# Nanobody design against a Pseudomonas HPt domain-containing protein

The target is an HPt domain-containing protein from an unclassified Pseudomonas.

Target sequence: MDALLLPVALREVFISTLRADIQRIEIALDTGNTLHAAQCFHSVAGALGVVNALPLARACVELENQLREQRPGSGLELQARQLAQRLTLFLDQLEQ

Starting nanobody, numbered sequentially along the chain: QVQLQESGGGLVQAGGSLRLSCAASGGTSRLGAMGWFRQAPGKEREFVAASRWLADITYYADSVRGRFTISRDNAKNTVYLEMNSLKPEDTAVYYCAAQGLANPRIKKPEDAKFWGQGTQVTVSS

Predicted structure:
Amino acid sequence: MDALLLPVALREVFISTLRADIQRIEIALDTGNTLHAAQCFHSVAGALGVVNALPLARACVELENQLREQRPGSGLELQARQLAQRLTLFLDQLEQ
Amino acid sequence: QVQLQESGGGLVQAGGSLRLSCAASGGTSRLGAMGWFRQAPGKEREFVAASRWLADITYYADSVRGRFTISRDNAKNTVYLEMNSLKPEDTAVYYCAAQGLANPRIKKPEDAKFWGQGTQVTVSS
């Protein structure tokens, strides 16, 4: 994982950017805006790919695709919140 | 909707100990941090202690460091405040507070997204 190899200033920007994306995901899910949630996961996946966090990046891409397909009652909101929890844990550990 | 329920407050003599609990329910997948504030009569609500919910990161106000310990039990969706060496100036209503995933920082009252109803702690001399 290459995020720890970033200079401290770039690591701080990376963390703050992803926390802003997580906030947008929470708002999108709270308001039922699945397209906006998908757009946010797309951005997160790109950033994770740059730092070689590939399992999380792949999970974000998969959830983005599912959200864009918009299958009601599929449990996608819970899955999206669980992925946001994984992202938050990743960022919390990176700040240590 | 996340709901927070405090318990464990009461009357205790100076030098004594007390353990507060705060149970979270109703959408705990949204939790990023939980913590405690307190408000004495005529004073503003002040930060006491907080814990990140997902990572094992804790922090304390200077006035309670070394005397109070925050801990969590994620399986029970509960955060605890173990208060030791209590002083009369610790007398206050203690409020449980929580923050969402994106900004799991709790240091000021305006940081908190969810609040409990409060529990009274009274420390007699």

Every structure and every verdict on binding here comes from computation, and nothing has been measured.

## CDR1 and the target's D30 and Q85

Round 1 makes three binder changes: R30L, D56E and N103T. R30 forms a salt bridge with target D30 near the like-charged R81, while D56 and N103 only graze target Q96 and Q23, respectively. The set is predicted to destabilize the complex severely, leaving no reliable pose. The lost salt bridge is a plausible cause, though no change is isolated.

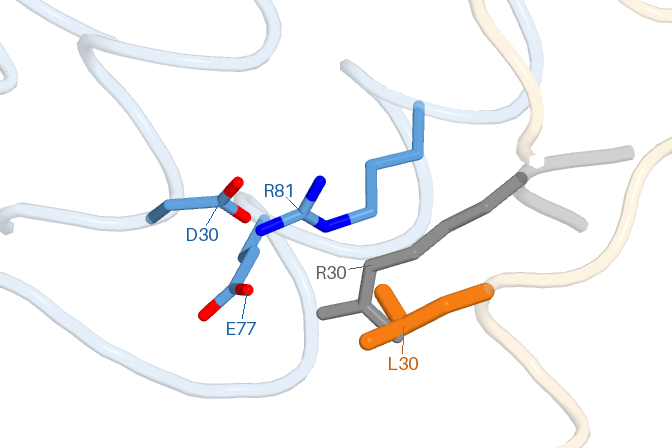
R30L beside target D30, E77 and R81, with the old side chain gray, the new one orange and target residues blue. Here and below, any dashes link polar atoms that lie close in one sampled model; a bond that most other predictions lack is treated as absent in the text.

Round 2 tries S29R on the starting design, where the serine's backbone hydrogen-bonds to target Q85. This is expected to hurt badly. No new contacts can be trusted, but a long, positive side chain may fit poorly near target R81.

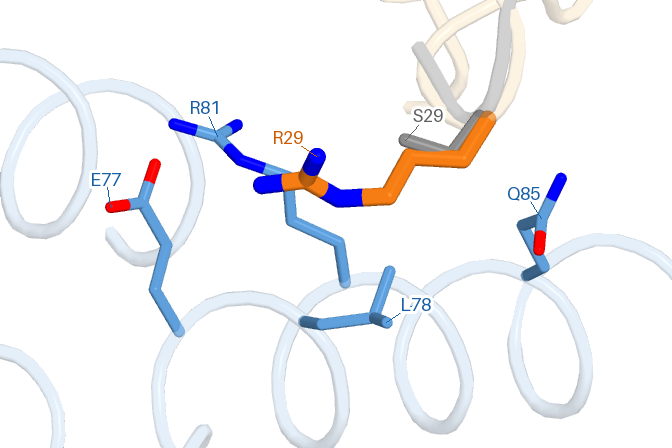
S29R laid onto the earlier pose, with target E77, L78, R81 and Q85.

## CDR3 against the helices

Round 3 tests L101Q, replacing a leucine that rests against target E26, A84, Q85 and T88. Binding is predicted to be greatly impaired. The leucine probably covers nonpolar parts of those residues, where a buried amide would need hydrogen-bond partners.

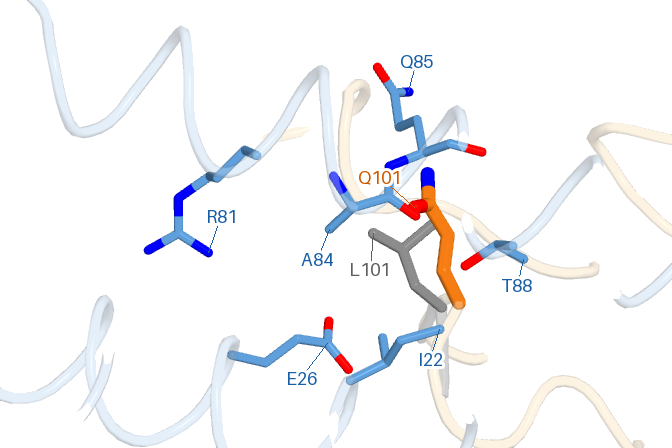
L101Q overlaid on the earlier pose, among target E26, A84, Q85 and T88.

Round 4 makes A102P next door, where alanine lies against target I22 and Q23. The prediction is a strongly destabilized complex. Proline restricts the backbone and removes its NH, either of which could disturb the loop's fit.

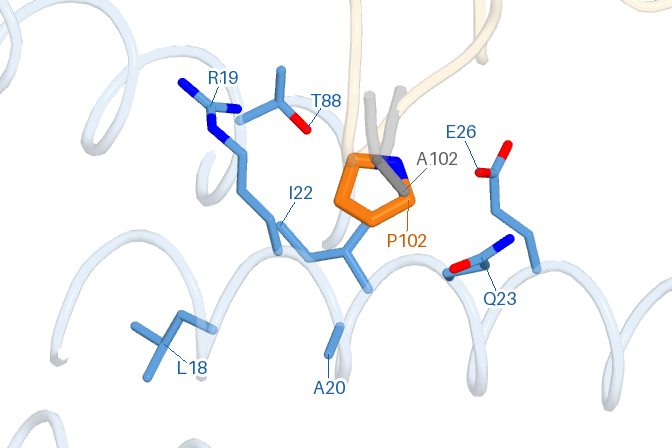
A102P placed on the earlier pose, near target R19, I22, Q23 and E26.

## CDR1 and CDR2 around Q85 and D92

Round 5 brings S29T to the residue whose backbone bonds to target Q85. This is predicted to improve binding, and it becomes the baseline. Threonine keeps the same backbone hydrogen bond, so the contacts do not explain the gain.

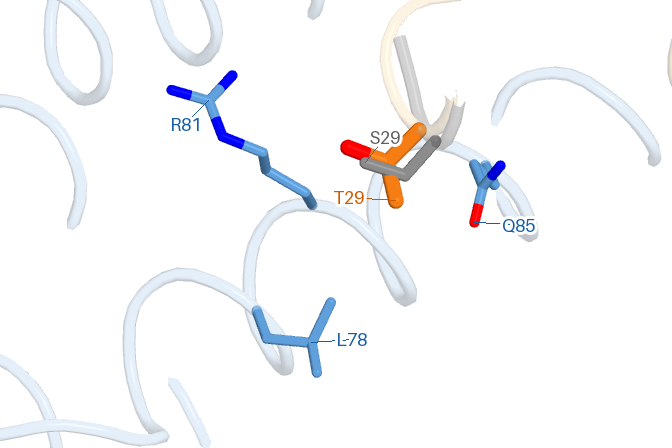
S29T with target L78, R81 and Q85.

Round 6 combines T29S, L54G and P109A. T29 holds the bond to target Q85, L54 nestles against target Q85, T88 and L89, and P109 has no lasting contact. Together they are expected to hurt a great deal. Glycine would remove the leucine's packing and loosen CDR2, making it a suspect, but the other changes may contribute.

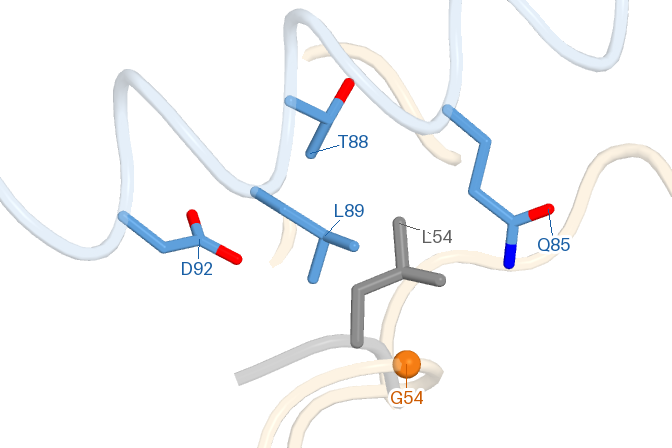
L54G facing target Q85, T88, L89 and D92.

Round 7 applies R30D, R52D and A102Q. R30 pairs with target D30, R52 forms salt bridges with target D92 and E95, and A102 touches target Q23. The trio is predicted to impair binding severely. Both aspartates would face acidic partners, so repulsion is a reasonable guess, although the glutamine's effect cannot be separated out.

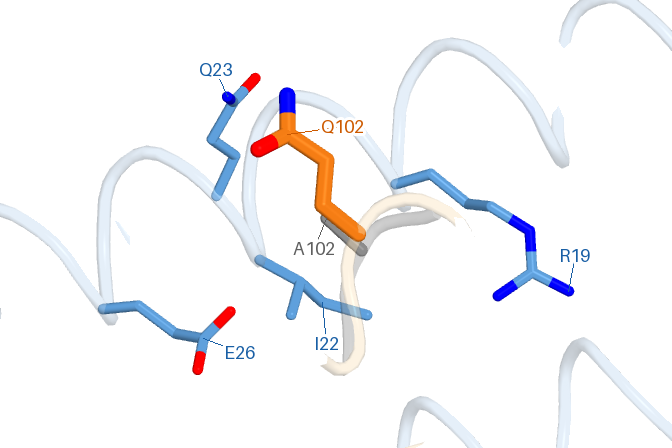
A102Q laid onto the earlier pose, with target R19, I22, Q23 and E26.

## CDR3 packing and the flanking salt bridges

Round 8 makes A102L alone, enlarging the side chain that meets target Q23. It is predicted to destabilize the complex sharply, and no dependable arrangement emerges. Leucine is nonpolar like alanine, which suggests that the trouble is size.

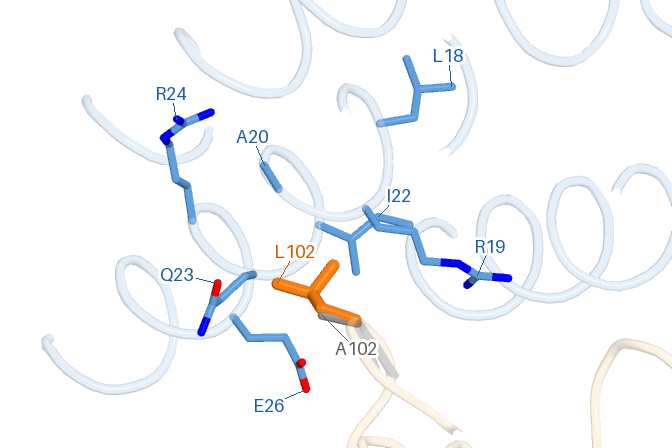
A102L overlaid on the earlier pose, beside target R19, I22, Q23 and E26.

Round 9 repeats L101Q, now with T29 present and the leucine still against target E26, A84, Q85 and T88. Again it is expected to hurt badly. Seeing this in both backgrounds supports the idea that the patch prefers a hydrophobic partner.

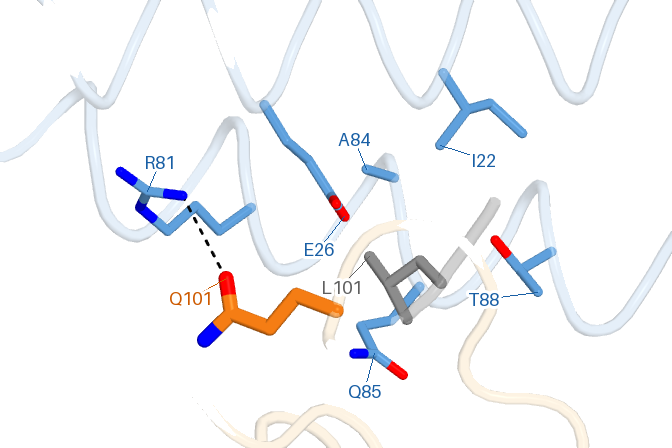
L101Q with target E26, A84, Q85 and T88.

Round 10 tries R30H by itself, at the arginine that bridges to target D30 near R81. A large impairment of binding is predicted. Histidine is shorter and mostly neutral, so it probably loses the salt bridge, which seems to matter more than any repulsion from target R81.

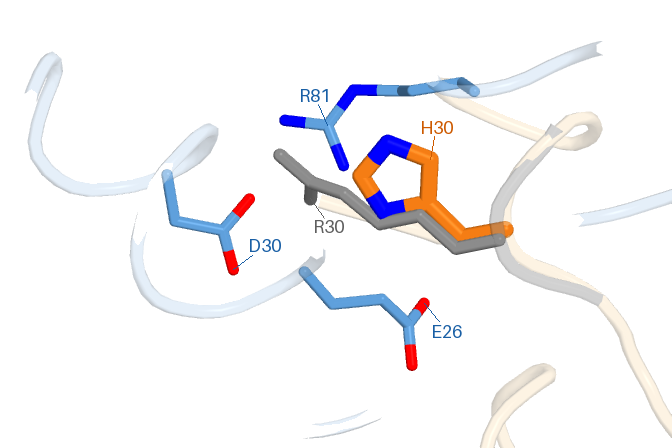
R30H near target E26, D30 and R81.

Round 11 introduces I57H, L101Y and A102W. I57 leans on target D92 and Q96, L101 occupies its patch around target A84 and T88, and A102 meets target Q23. The complex is predicted to be heavily destabilized. Adjacent large rings may overcrowd the CDR3 contact, though no single change can be blamed.

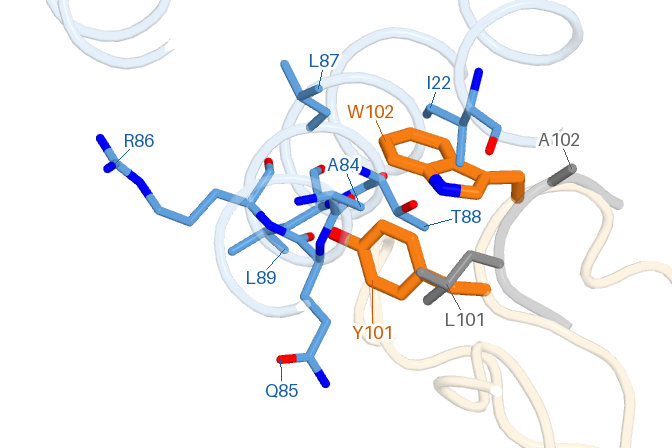
L101Y and A102W placed on the earlier pose, with target I22, A84, Q85 and T88.

Round 12 tests L101P at the leucine contacting target E26, A84, Q85 and T88. This is expected to hurt severely. Proline is largely nonpolar, but it likely lacks leucine's reach and may bend the loop out of shape.

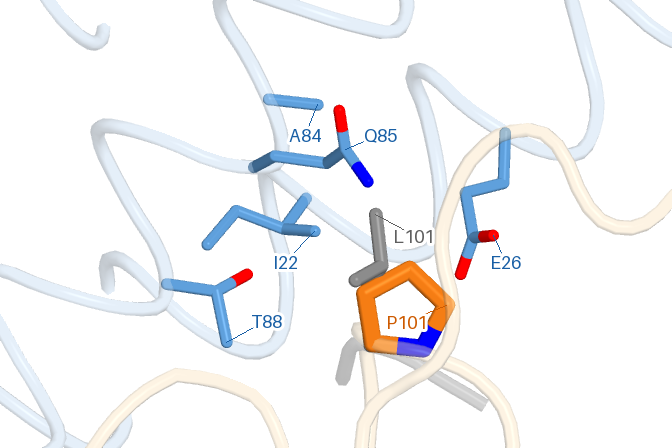
L101P laid onto the earlier pose, among target E26, A84, Q85 and T88.

Round 13 makes R52Y, where the arginine pairs with target D92 and E95 while sitting close to target R19. It is predicted to impair binding greatly. Tyrosine would relieve the like-charge encounter, but giving up the salt bridges apparently costs much more.

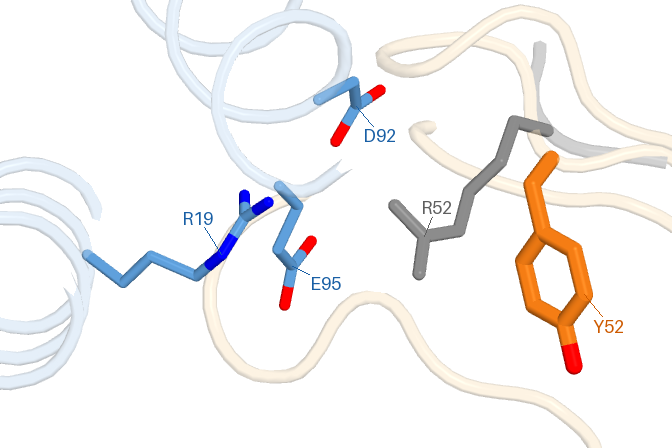
R52Y overlaid on the earlier pose, with target R19, D92 and E95.

Round 14 puts A102Y at the alanine beside target Q23. Strong destabilization is predicted, with no trustworthy placement of the binder. As with leucine, the simplest reading is that there is too little room.

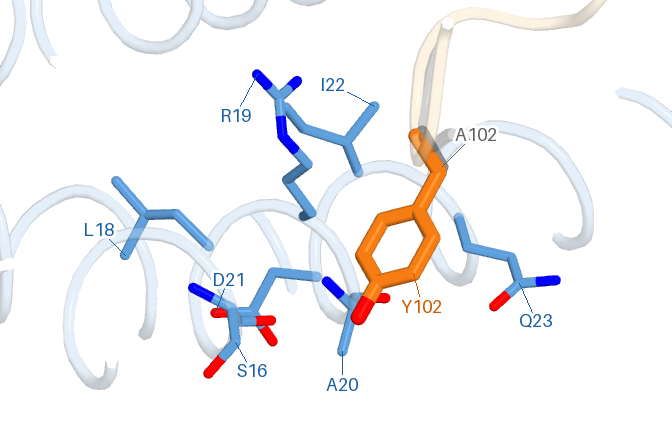
A102Y placed on the earlier pose, near target R19, A20, I22 and Q23.

## The loops around R19 and Q23

Round 15 combines I57K, N103W and R105K. I57 lies against target D92 and Q96, while neither N103 nor R105 touches the target consistently. The combination is predicted to stabilize the complex, and all three join T29 in the baseline.

W103 now lies across target R19 and A20 and hydrogen-bonds to Q23, whereas neither lysine makes a steady contact. The binder also gains backbone hydrogen bonds from L101 to target T88 and from A102 to target R19 and E26. Tryptophan offers both a broad packing face and a hydrogen-bond donor, so it may help seat CDR3, but its share is not isolated.

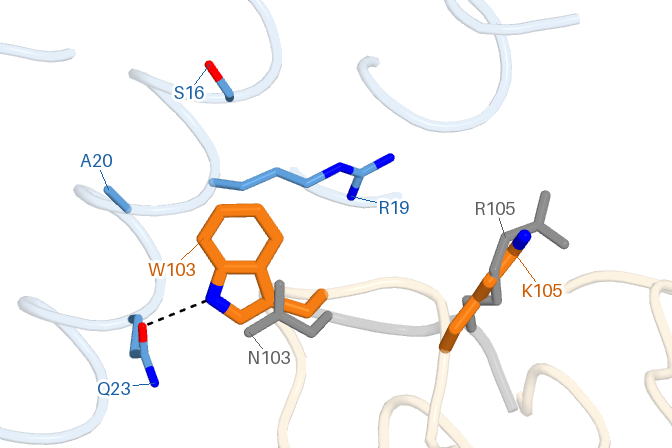
N103W and R105K with target S16, R19, A20 and Q23.

Round 16 retries R52Y on this baseline, where R52 bridges to target D92 and hydrogen-bonds to T88, still near R19. The change is expected to hurt badly here too. The added CDR3 contacts apparently cannot make up for losing this arginine.

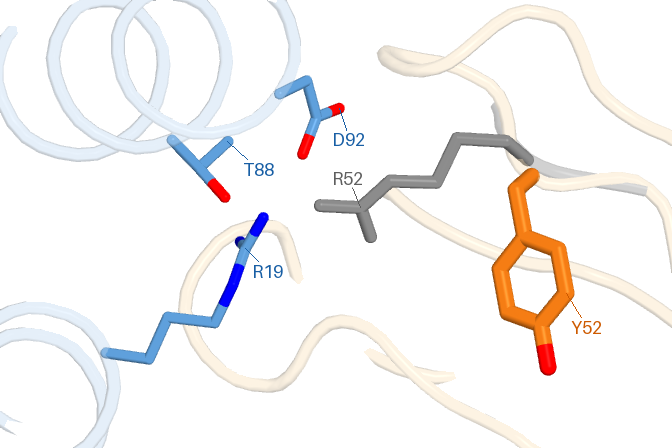
R52Y laid onto the earlier pose, beside target R19, T88 and D92.

Round 17 applies R52E, G100P and A102P. R52 holds target T88 and D92, and G100 only brushes target E26. A102 sits against target I22 and Q23, with its backbone bonded to R19 and E26. Binding is predicted to be severely impaired. Glutamate could repel target D92, and consecutive prolines could distort the bonded backbone, but these effects cannot be told apart.

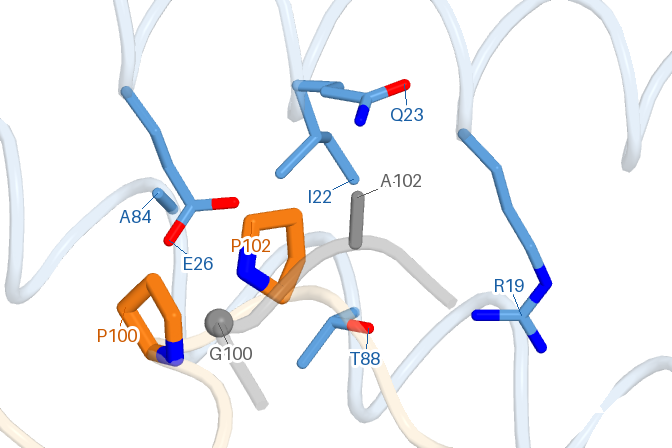
A102P and G100P overlaid on the earlier pose, with target R19, I22, Q23 and E26.

## CDR1 beside Q85

Round 18 makes T29S, at a threonine that in this baseline simply rests against target Q85. The reversion is predicted to improve binding and is carried forward.

S29 recovers the backbone hydrogen bond to target Q85. Elsewhere, binder K57 gains hydrogen bonds to the backbone of target D92 and E95, and W103 adds packing against target Q23. Since threonine is preferred in round 5, the choice between these two small residues probably depends on how the other loops sit.

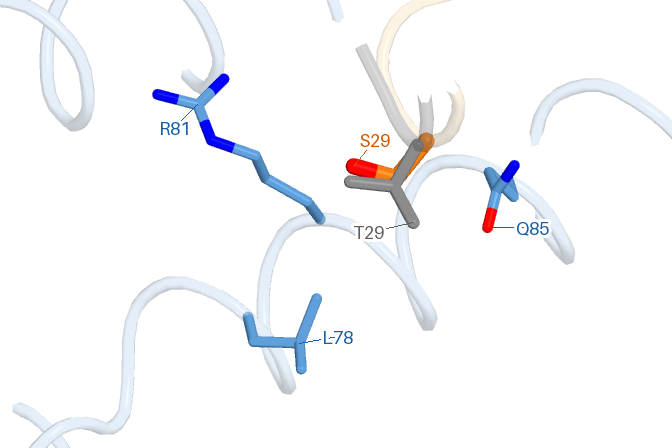
T29S with target L78, R81 and Q85.

## The whole interface

The best design overall is the one from round 18: QVQLQESGGGLVQAGGSLRLSCAASGGTSRLGAMGWFRQAPGKEREFVAASRWLADKTYYADSVRGRFTISRDNAKNTVYLEMNSLKPEDTAVYYCAAQGLAWPKIKKPEDAKFWGQGTQVTVSS

It differs from the start by I57K, N103W and R105K, with position 29 back at serine. These changes together are predicted to stabilize the complex greatly, although confidence in the modelled interface is only moderate.

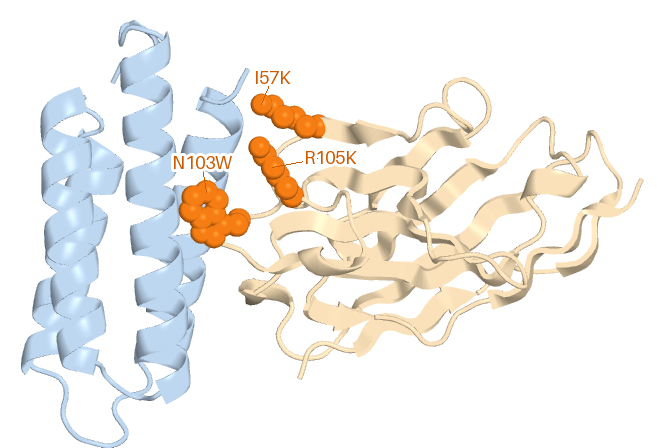
The final complex, with the target pale blue, the binder pale orange and side chains that differ from the start as orange spheres.

The predictions favor a binder that packs closely against the target's helices and reaches the flanking acidic residues with arginines. Binder R30 pairs with target D30 and E77, and R52 with target D92 and E95, despite a target arginine near each.

In CDR3, they favor leucine at 101 against target A84, Q85 and T88, and a small alanine at 102 whose backbone can bond to target R19 and E26. Tryptophan at 103, covering target S16, R19, A20 and Q23, is supported as a package with K57 and K105. Position 29 suits serine or threonine, depending on context. L54 looks worth keeping against target Q85, T88 and L89, though it is never changed alone. Binder A55 and P104 also contact the target but are untested.

The changes to avoid, by these predictions, are removing or reversing the charge at 30 or 52, arginine at 29, glutamine at 101, bulk at 102, and proline at 101 or 102.